The target is ribosomal protein S8 from Candidatus Nanohaloarchaea, a component of the small ribosomal subunit; the sequence used may be a single domain of it.

Target sequence: MTNDTTASALNAIDNALKAGKQEAHLSPTSTTVRDTLLKLQEHTYIKVFEEVEDGRGDQFRVHLEDASINRIKPVKPNFFVGSDEYQKWEKRHLPARGFGDLIVTTPQGIMTHEEAREQNLGGRLLGYVY

Its site combines an exposed strand, running from Val48 to Glu53 and rich in glutamate, with a neighboring helix that presents Arg34, Leu38, Gln41 and Glu42. A loop bearing Thr44 and Lys47 joins the two.

The starting design is an 87-residue minibinder: MSIELPNPSVSVSVRDIKEDGEVKRRIVKVTIKEGNRTIRIYQLGEGVSKEAIREQMREMRRLLSKLKSLKPEDVEAILRLLRKALQ

In silico complex, binder last:
């Protein structure tokens, strides 16, 4: 439960957005969280984030004032989704076809479901953002 | 060694995000190291040229080379300046 760093990070972002905060502070750090943040940035959901690593209180700081996120949530458990099964999860979590992204961890890294589908990759569903 | 210490090191890397073979966006990663502390700033840079990024990095290196040490408040000030400079 408390060991799911990625789920905690996604919830922390969503909670900070709902509270109108300028930043979300995510700790502890992990490679999965960093790669998820990078994917969010690549798809323009967030503009800036920082990682502070001092060997003690490592954290990410996500700038929210210029973010473009309506909702971001983890999906638990992290179901495996075959490359031909993304549509049902898209319908379940995203508000409209072609709107928003599922976040999936694949053998080739963190991807959106559209990127994974295009590469014919299945993966484990981490969460969704829109 | 008589070299004046602890100037933070700064490095920059840029990753292009392409669509249809064209660069649409850049992610600029700025890494600042001093002692056992590392700060990484990841900024989305739509329309920001590599030359502008390079110039901002030269200026930041110059400012950091004048600091005797990096205090927590200095780190926050640097982060604020970088967010502003790269937007």
């Amino acid at each position: 439960m408390t060991n799911d760093t990625t789920a905690s990070a996604l919830n922390a972002i969503d909670n900070a957005l709902k509270a109108g905060k300028q930043e979300a502070h995510l700790s502890p750090t992990s490679t999965t969280v960093r790669d998820t943040l990078l994917k969010l940035q690549e798809h323009t959901y967030i503009k800036v984030f920082e990682e502070v690593e001092d060997g003690r209180g490592d954290q990410f700081r996500v700038h929210l004032e210029d973010a473009s996120i309506n909702r971001i949530k983890p999906v638990k458990p992290n179901f495996f989704v075959g490359s031909d099964e993304y549509q049902k999860w898209e319908k379940r979590h995203l508000p409209a076809r072609g709107f928003g992204d599922l976040i999936v961890t694949t053998p080739q890294g963190i991807m959106t479901h559209e990127e994974a589908r295009e590469q014919n990759l299945g993966g484990r569903l981490l969460g969704y953002v829109y | 060694m008589s070299i004046e210490l602890p100037n933070p090191s700064v490095s920059v890397s840029v990753r292009d995000i392409k669509e249809d073979g064209e660069v649409k966006r850049r992610i600029v990663k700025v890494t600042i190291k001093e002692g056992n502390r590392t700060i990484r700033i990841y900024q989305l840079g739509e329309g920001v040229s590599k030359e502008a990024i390079r110039e901002q990095m030269r200026e930041m290196r110059r400012l950091l080379s004048k600091l005797k040490s990096l205090k927590p408040e200095d780190v926050e000030a640097i982060l604020r300046l970088l967010r502003k400079a790269l937007q």

The binder's third strand pairs with the target's strand through backbone hydrogen bonds from Thr38, Arg40, Tyr42 and Leu44. Its first two strands face the target's helix, and its second helix lies near the target's Glu50. All structures and binding effects described here are model predictions, not laboratory measurements. Each variant is compared with the reference, the best design up to that point, and its swaps are carried forward only if it becomes the new reference.

## Variant 1: L44F

With L44F, predicted binding is reduced. The binder's Leu44, on the third strand, rests against the target's Gln41, Thr44 and Lys47 and hydrogen-bonds to the Lys47 backbone. Phenylalanine keeps all of this, so the contacts leave the loss unexplained; a rigid ring may simply fit less comfortably.

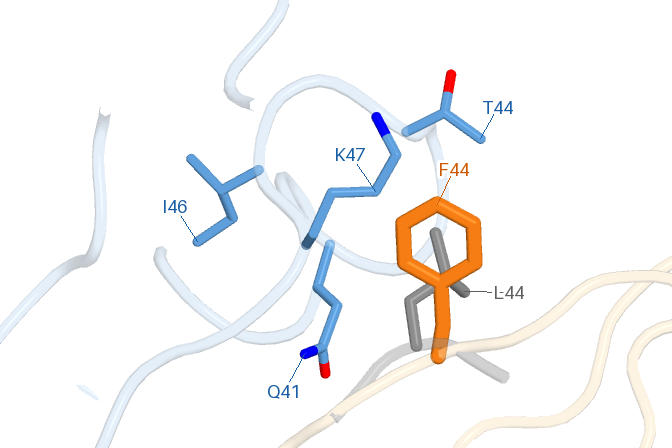
L44F beside the target's Gln41, Thr44, Ile46 and Lys47, with the old side chain gray, the new one orange and target residues blue. Only one of the repeated predictions is pictured each time, with dashes for its possible hydrogen bonds; the text follows the consensus of the predictions, so the two can differ.

## Variant 2: R37E and Q43D

R37E and Q43D together are predicted to impair binding severely, and the model cannot place the binder reliably. In the reference, binder Arg37 grazes the target's Glu53 and Asp54, while Gln43 lies against the target's Val48. Both swaps bring negative charge toward an acidic strand, which may explain the result, though their shares cannot be separated.

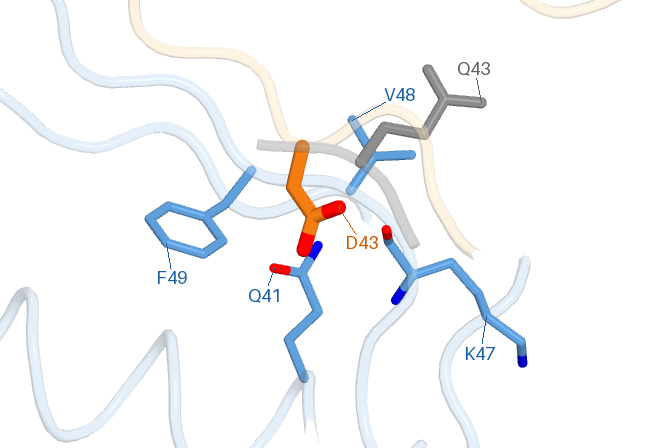
Q43D, laid onto the earlier design's pose, with the target's Gln41, Lys47, Val48 and Phe49.

## Variant 3: Y42W and L44V

Y42W with L44V leaves predicted binding about unchanged. Tryptophan retains the binder tyrosine's packing against the target's Leu38 and Phe49 and also reaches its Arg34 and Glu51. The shorter valine holds on to target Lys47 but loses Gln41 and Thr44. Backbone bonds survive, and a gain at one position could be offsetting a loss at the other.

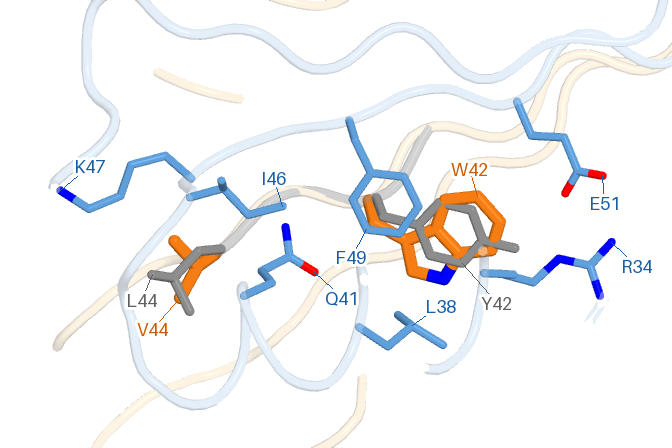
Y42W and L44V among the target's Arg34, Leu38, Gln41, Lys47, Phe49 and Glu51.

## Variant 4: Q43L and R83K

On making Q43L and R83K, computed binding goes up sharply. Leucine, like the glutamine before it, touches the target's Val48, but offers a wholly nonpolar partner. On the binder's second helix, Arg83 had salt bridges to the target's Glu23 and Glu50; lysine instead lies against Val48 and hydrogen-bonds to His63. Better burial of Val48 is a plausible cause, to which either swap could contribute. This variant becomes the reference.

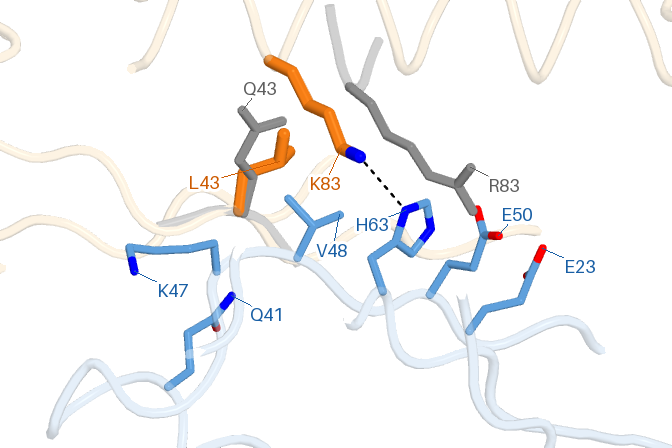
Q43L and R83K with the target's Glu23, Val48, Glu50 and His63.

## Variant 5: I27E, R40K and E46Q

The combination of I27E, R40K and E46Q is computed to be strongly unfavorable. Ile27, on the binder's second strand, had covered the target's Gln41 and Glu42; glutamate, probably repelled by Glu42, makes no lasting contact. Binder Arg15 and Ile17 lose Glu42 as well. Lys40 keeps the salt bridge to target Glu53 but not to Glu51, and Gln46 gives up a faint loop contact. Loosening along the target's helix may matter most.

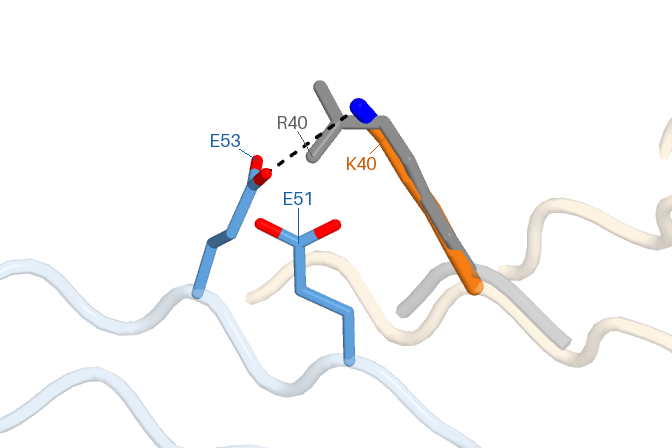
R40K facing the target's Glu51 and Glu53.

## Variant 6: Y42F

After Y42F, predicted binding is essentially unchanged. The ring still sits against the target's Leu38 and Phe49, and the backbone still bonds to its Gln41 and Phe49. The tyrosine hydroxyl appears dispensable in this design.

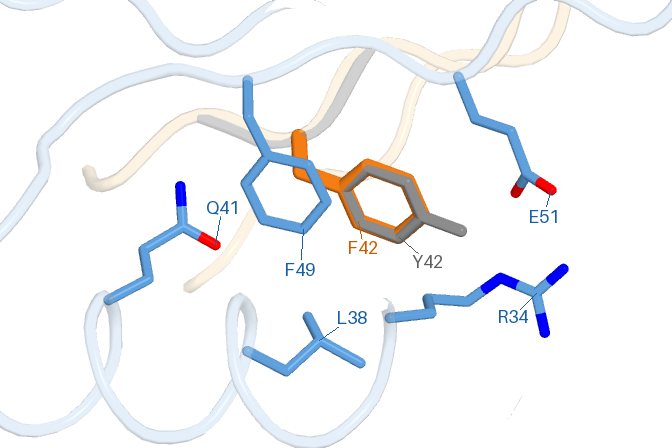
Y42F with the target's Arg34, Leu38, Gln41, Phe49 and Glu51.

## Variant 7: T38M, I39H and E76D

Computed binding goes down steeply with T38M, I39H and E76D. Methionine preserves the backbone bond to the target's Glu53. Histidine, replacing an isoleucine that scarcely met the target, hydrogen-bonds to its Glu50 and touches Val52, while the shorter Asp76 loses the salt bridge to its Arg61. The binder shifts, its Arg15 and Ile17 leave target Glu42, and its Arg25 and Arg37 approach like charges. New local contacts seem poor compensation for this displacement.

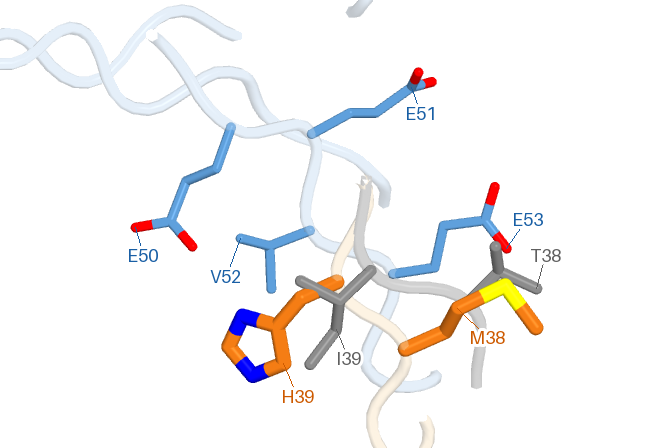
T38M and I39H along the target's Glu50, Glu51, Val52 and Glu53.

## Variant 8: L79N

L79N is predicted to impair binding. Leu79, on the binder's second helix, leans on the target's Glu50, whereas the polar asparagine finds no stable partner. The binder shifts again, and its Arg15 and Ile17 lose target Glu42. The leucine may therefore help seat the whole binder.

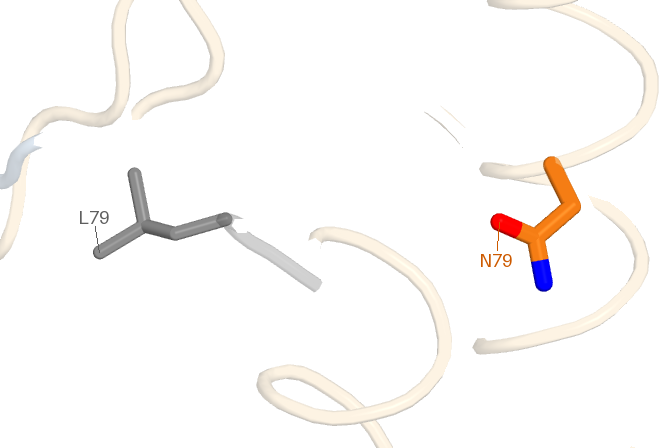
L79N, with the old binder laid onto the new pose and no target residue near enough to draw.

## Variant 9: Y42P and L44T

With Y42P and L44T, predicted binding is greatly reduced, and no dependable binding arrangement emerges. Proline removes the ring that lay against the target's Leu38 and Phe49, and it lacks the amide hydrogen used in strand pairing. Threonine offers less nonpolar surface than leucine to the target's loop. Proline is the likelier cause, but it is not tested alone.

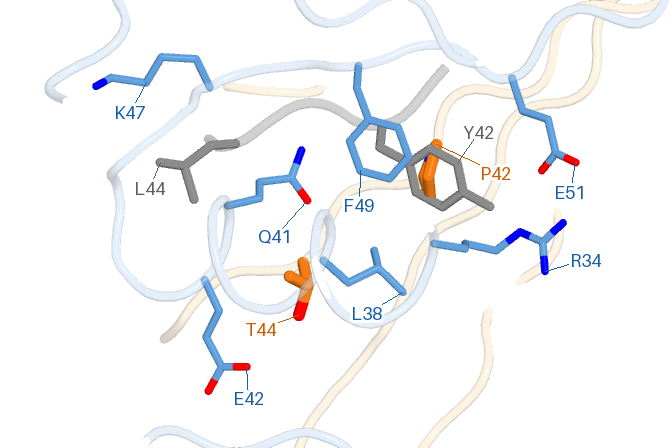
Y42P and L44T with the target's Leu38, Gln41, Lys47 and Phe49.

## Variant 10: L43T

L43T is computed to be unfavorable. Where leucine packed against the target's Val48, the smaller, more polar threonine only brushes Val48, Gln41 and Lys47. This single swap suggests that nonpolar character at binder position 43 is useful.

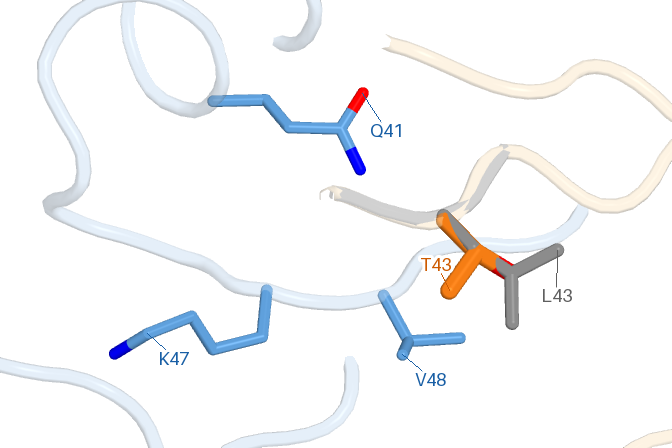
L43T near the target's Gln41, Lys47 and Val48.

## Variant 11: E46A and L79K

When E46A joins L79K, computed binding goes down. Alanine drops the binder loop's marginal contact with the target's Thr44. Lysine keeps leucine's packing on target Glu50 and adds salt bridges to Glu23 and Glu50, while binder Glu76 loses target Arg61. Exposed salt bridges often gain little over contact with water, and may not repay the loss of leucine.

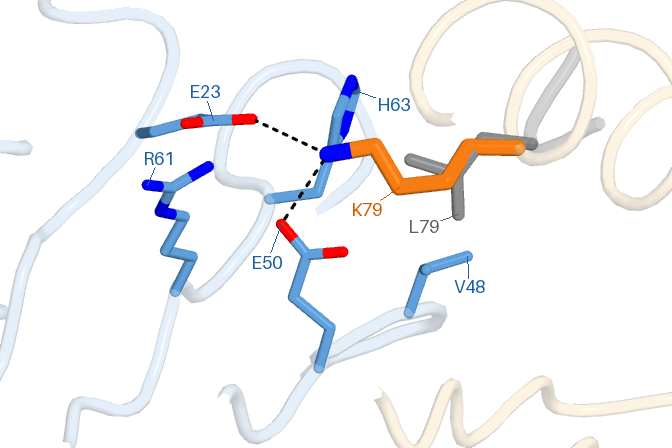
L79K with the target's Glu23, Val48, Glu50, Arg61 and His63.

## Variant 12: Q56V

Q56V is predicted to improve binding. Neither glutamine nor valine at this position in the binder's first helix makes lasting contact with the target, so the effect is presumably indirect. Binder Leu79 now also touches target His63, and binder Arg40 no longer sits near the like-charged target Arg34. This variant becomes the reference.

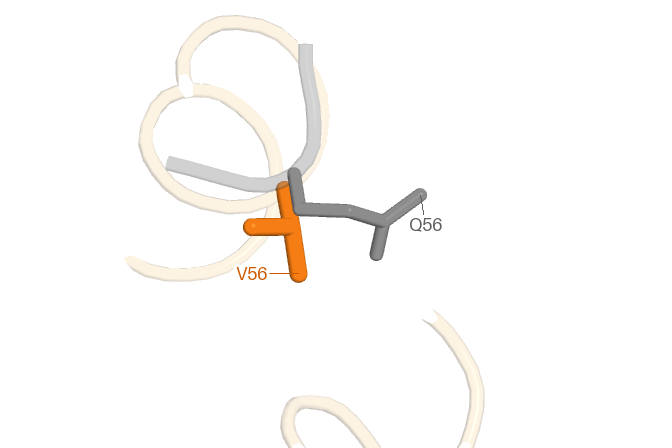
Q56V, with no target residue near enough to draw.

## Variant 13: Y42F and L43V

Under Y42F and L43V, predicted binding stays about level. Phenylalanine keeps the tyrosine's contacts and adds the target's Arg34, while valine still meets its Val48. Binder Gln87 loses a bond to the target's Lys47 backbone, at no evident cost. Valine resembles threonine in shape, so its tolerance suggests that polarity was the drawback in variant 10.

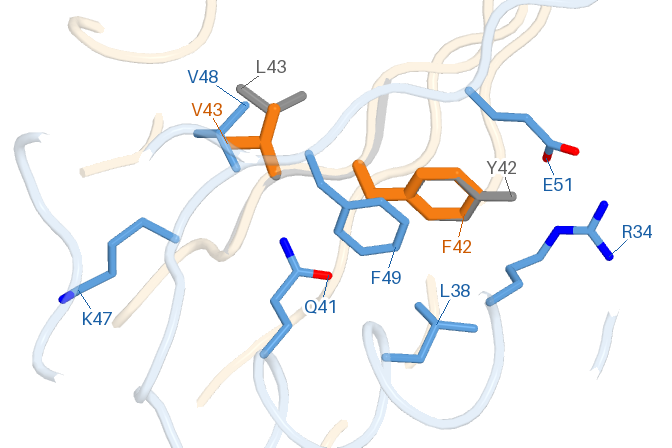
Y42F and L43V with the target's Arg34, Leu38, Val48 and Phe49.

## Variant 14: R25E and L79Y

R25E plus L79Y is computed to be highly unfavorable. Arg25, on the binder's second strand, had hydrogen-bonded to the target's Glu42 backbone and packed against its Thr44. Glutamate cannot donate that bond and hardly reaches Thr44. The bulky tyrosine keeps target His63 but loses Glu50, and binder Lys83 leaves target Val48. Both flanks of the paired strand lose contacts, so either swap could be responsible.

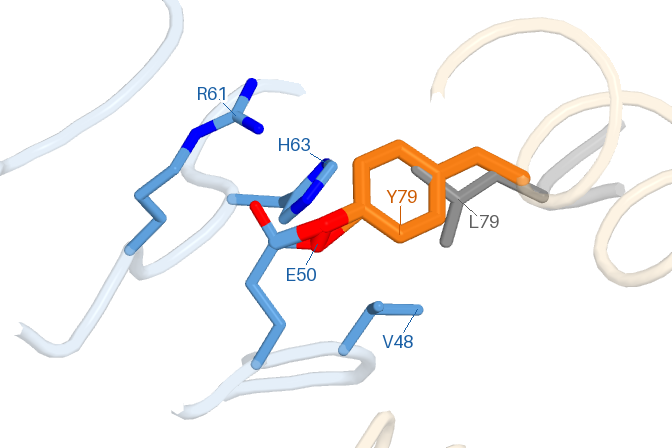
L79Y with the target's Val48, Glu50, Arg61 and His63.

## Variant 15: R15W, R40H and E76D

With R15W, R40H and E76D, predicted binding is practically unchanged. The binder gives up salt bridges from Arg15 to target Glu42, from Arg40 to Glu51 and Glu53, and from Glu76 to Arg61. Tryptophan and aspartate make no replacement contacts, but histidine lies across Glu51 and Glu53 and hydrogen-bonds to the latter. These charge pairs appear expendable, and E76D looks unlikely to explain variant 7 by itself.

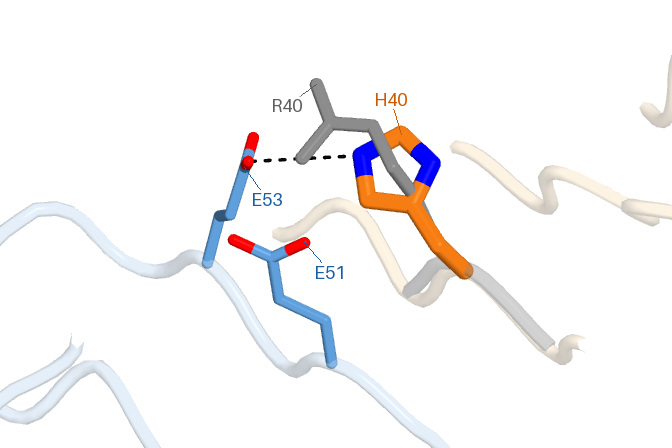
R40H against the target's Glu51 and Glu53.

## Variant 16: T38P and R40L

T38P and R40L reduce predicted binding. Proline touches the target's Glu53 but forfeits threonine's backbone bond to it, shortening the strand pairing. Leucine keeps the backbone bond to target Glu51 and packs there, without arginine's salt bridges or its reach to Glu53. The frayed pairing is a plausible cause, though leucine may share in it.

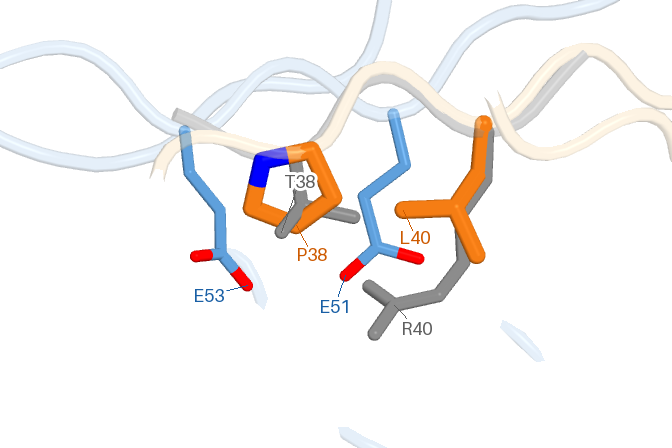
T38P and R40L beside the target's Glu51 and Glu53.

## Variant 17: R40M, E76H and K83E

With R40M, E76H and K83E, predicted binding is improved. Methionine keeps the backbone bond and replaces arginine's salt bridges with packing across the target's Glu51 and Glu53, whose side chains have nonpolar stems. His76 loses target Arg61, and Glu83 loses Val48 and His63. Binder Leu63 takes over from Leu43 against target Val48, binder Tyr42 hydrogen-bonds to target Glu51, and binder Glu46 meets target Lys47. This repacking may underlie the gain, which cannot be assigned to one swap. The variant becomes the reference.

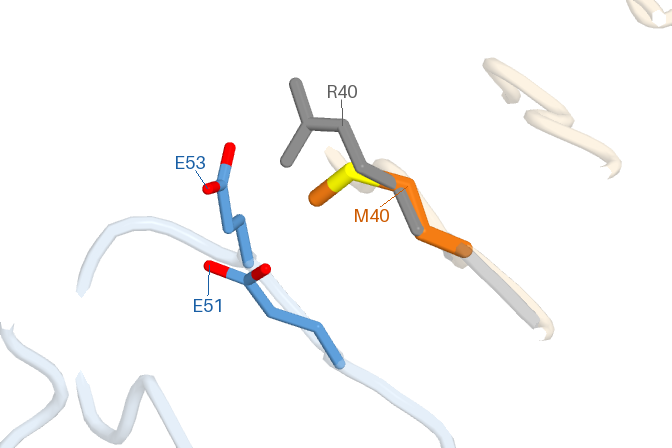
R40M against the target's Glu51 and Glu53.

## Variant 18: L44A and E46F

Computed binding goes down with L44A and E46F. Alanine keeps the target's Gln41 and Lys47 but falls short of its Thr44. Phenylalanine reaches Thr44 instead, abandoning glutamate's contact with Lys47, and binder Ile27 loses target Leu38. A ring on the loop may be a poor substitute for leucine on the strand.

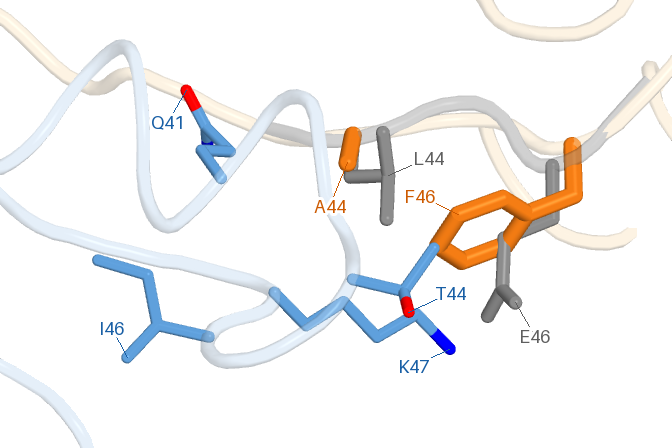
L44A and E46F with the target's Gln41, Thr44, Ile46 and Lys47.

## Variant 19: T38I and Y42V

T38I with Y42V is predicted to impair binding greatly. The binder adopts a different pose: residue 38 pairs with the target's Glu51 instead of Glu53, and residue 42 with Lys47 instead of Phe49. Valine touches target Gln41 but loses the packing on Leu38 and Phe49. The aromatic ring may be what holds the strands in register, although the isoleucine could contribute to the slip.

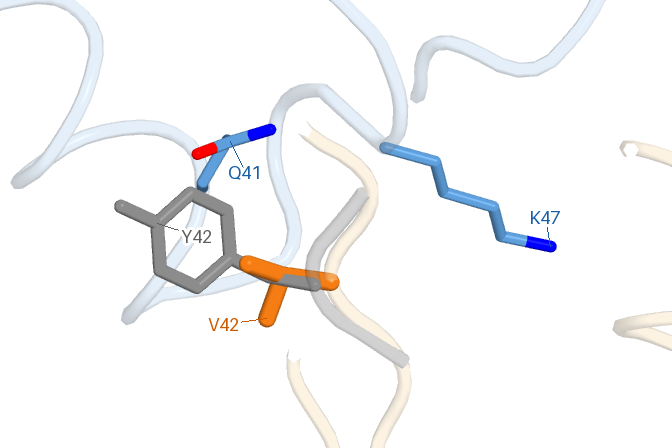
Y42V, with the old binder laid onto the new pose, near the target's Gln41 and Lys47.

## What the predictions favor

The best design is variant 17, which carries R40M, Q43L, Q56V, E76H and, by way of lysine, R83E. Its predicted binding is much improved over the start, and its interface is modelled with confidence.

Final sequence: MSIELPNPSVSVSVRDIKEDGEVKRRIVKVTIKEGNRTIMIYLLGEGVSKEAIREVMREMRRLLSKLKSLKPEDVHAILRLLEKALQ

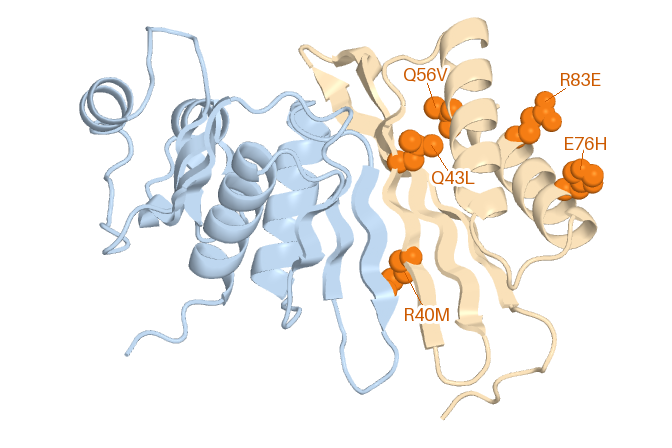
The final complex, with the target pale blue, the binder pale orange and side chains that differ from the start as orange spheres.

The predictions favor a binder that pairs with the target's strand from Lys47 to Glu53, using the backbone of binder positions 38, 40, 42 and 44. Position 42 suits an aromatic ring against the target's Leu38 and Phe49. Position 44 suits a medium aliphatic side chain such as leucine, and position 43 a nonpolar one, leucine or valine, near target Val48. Position 40 needs no positive charge: methionine or histidine spanning the target's Glu51 and Glu53 is compatible with good predicted binding.

On the flanks, the predictions support keeping binder Arg25 and Ile27 against the target's helix and loop, leucine at 79, and valine at 56 away from the interface. Salt bridges from positions 15, 76 and 83 appear optional. The choices to avoid are proline in the pairing strand, phenylalanine at 44, threonine at 43 and asparagine at 79, along with acidic residues at 25, 27, 37 and 43, although the evidence against proline and the acids comes only from combined swaps.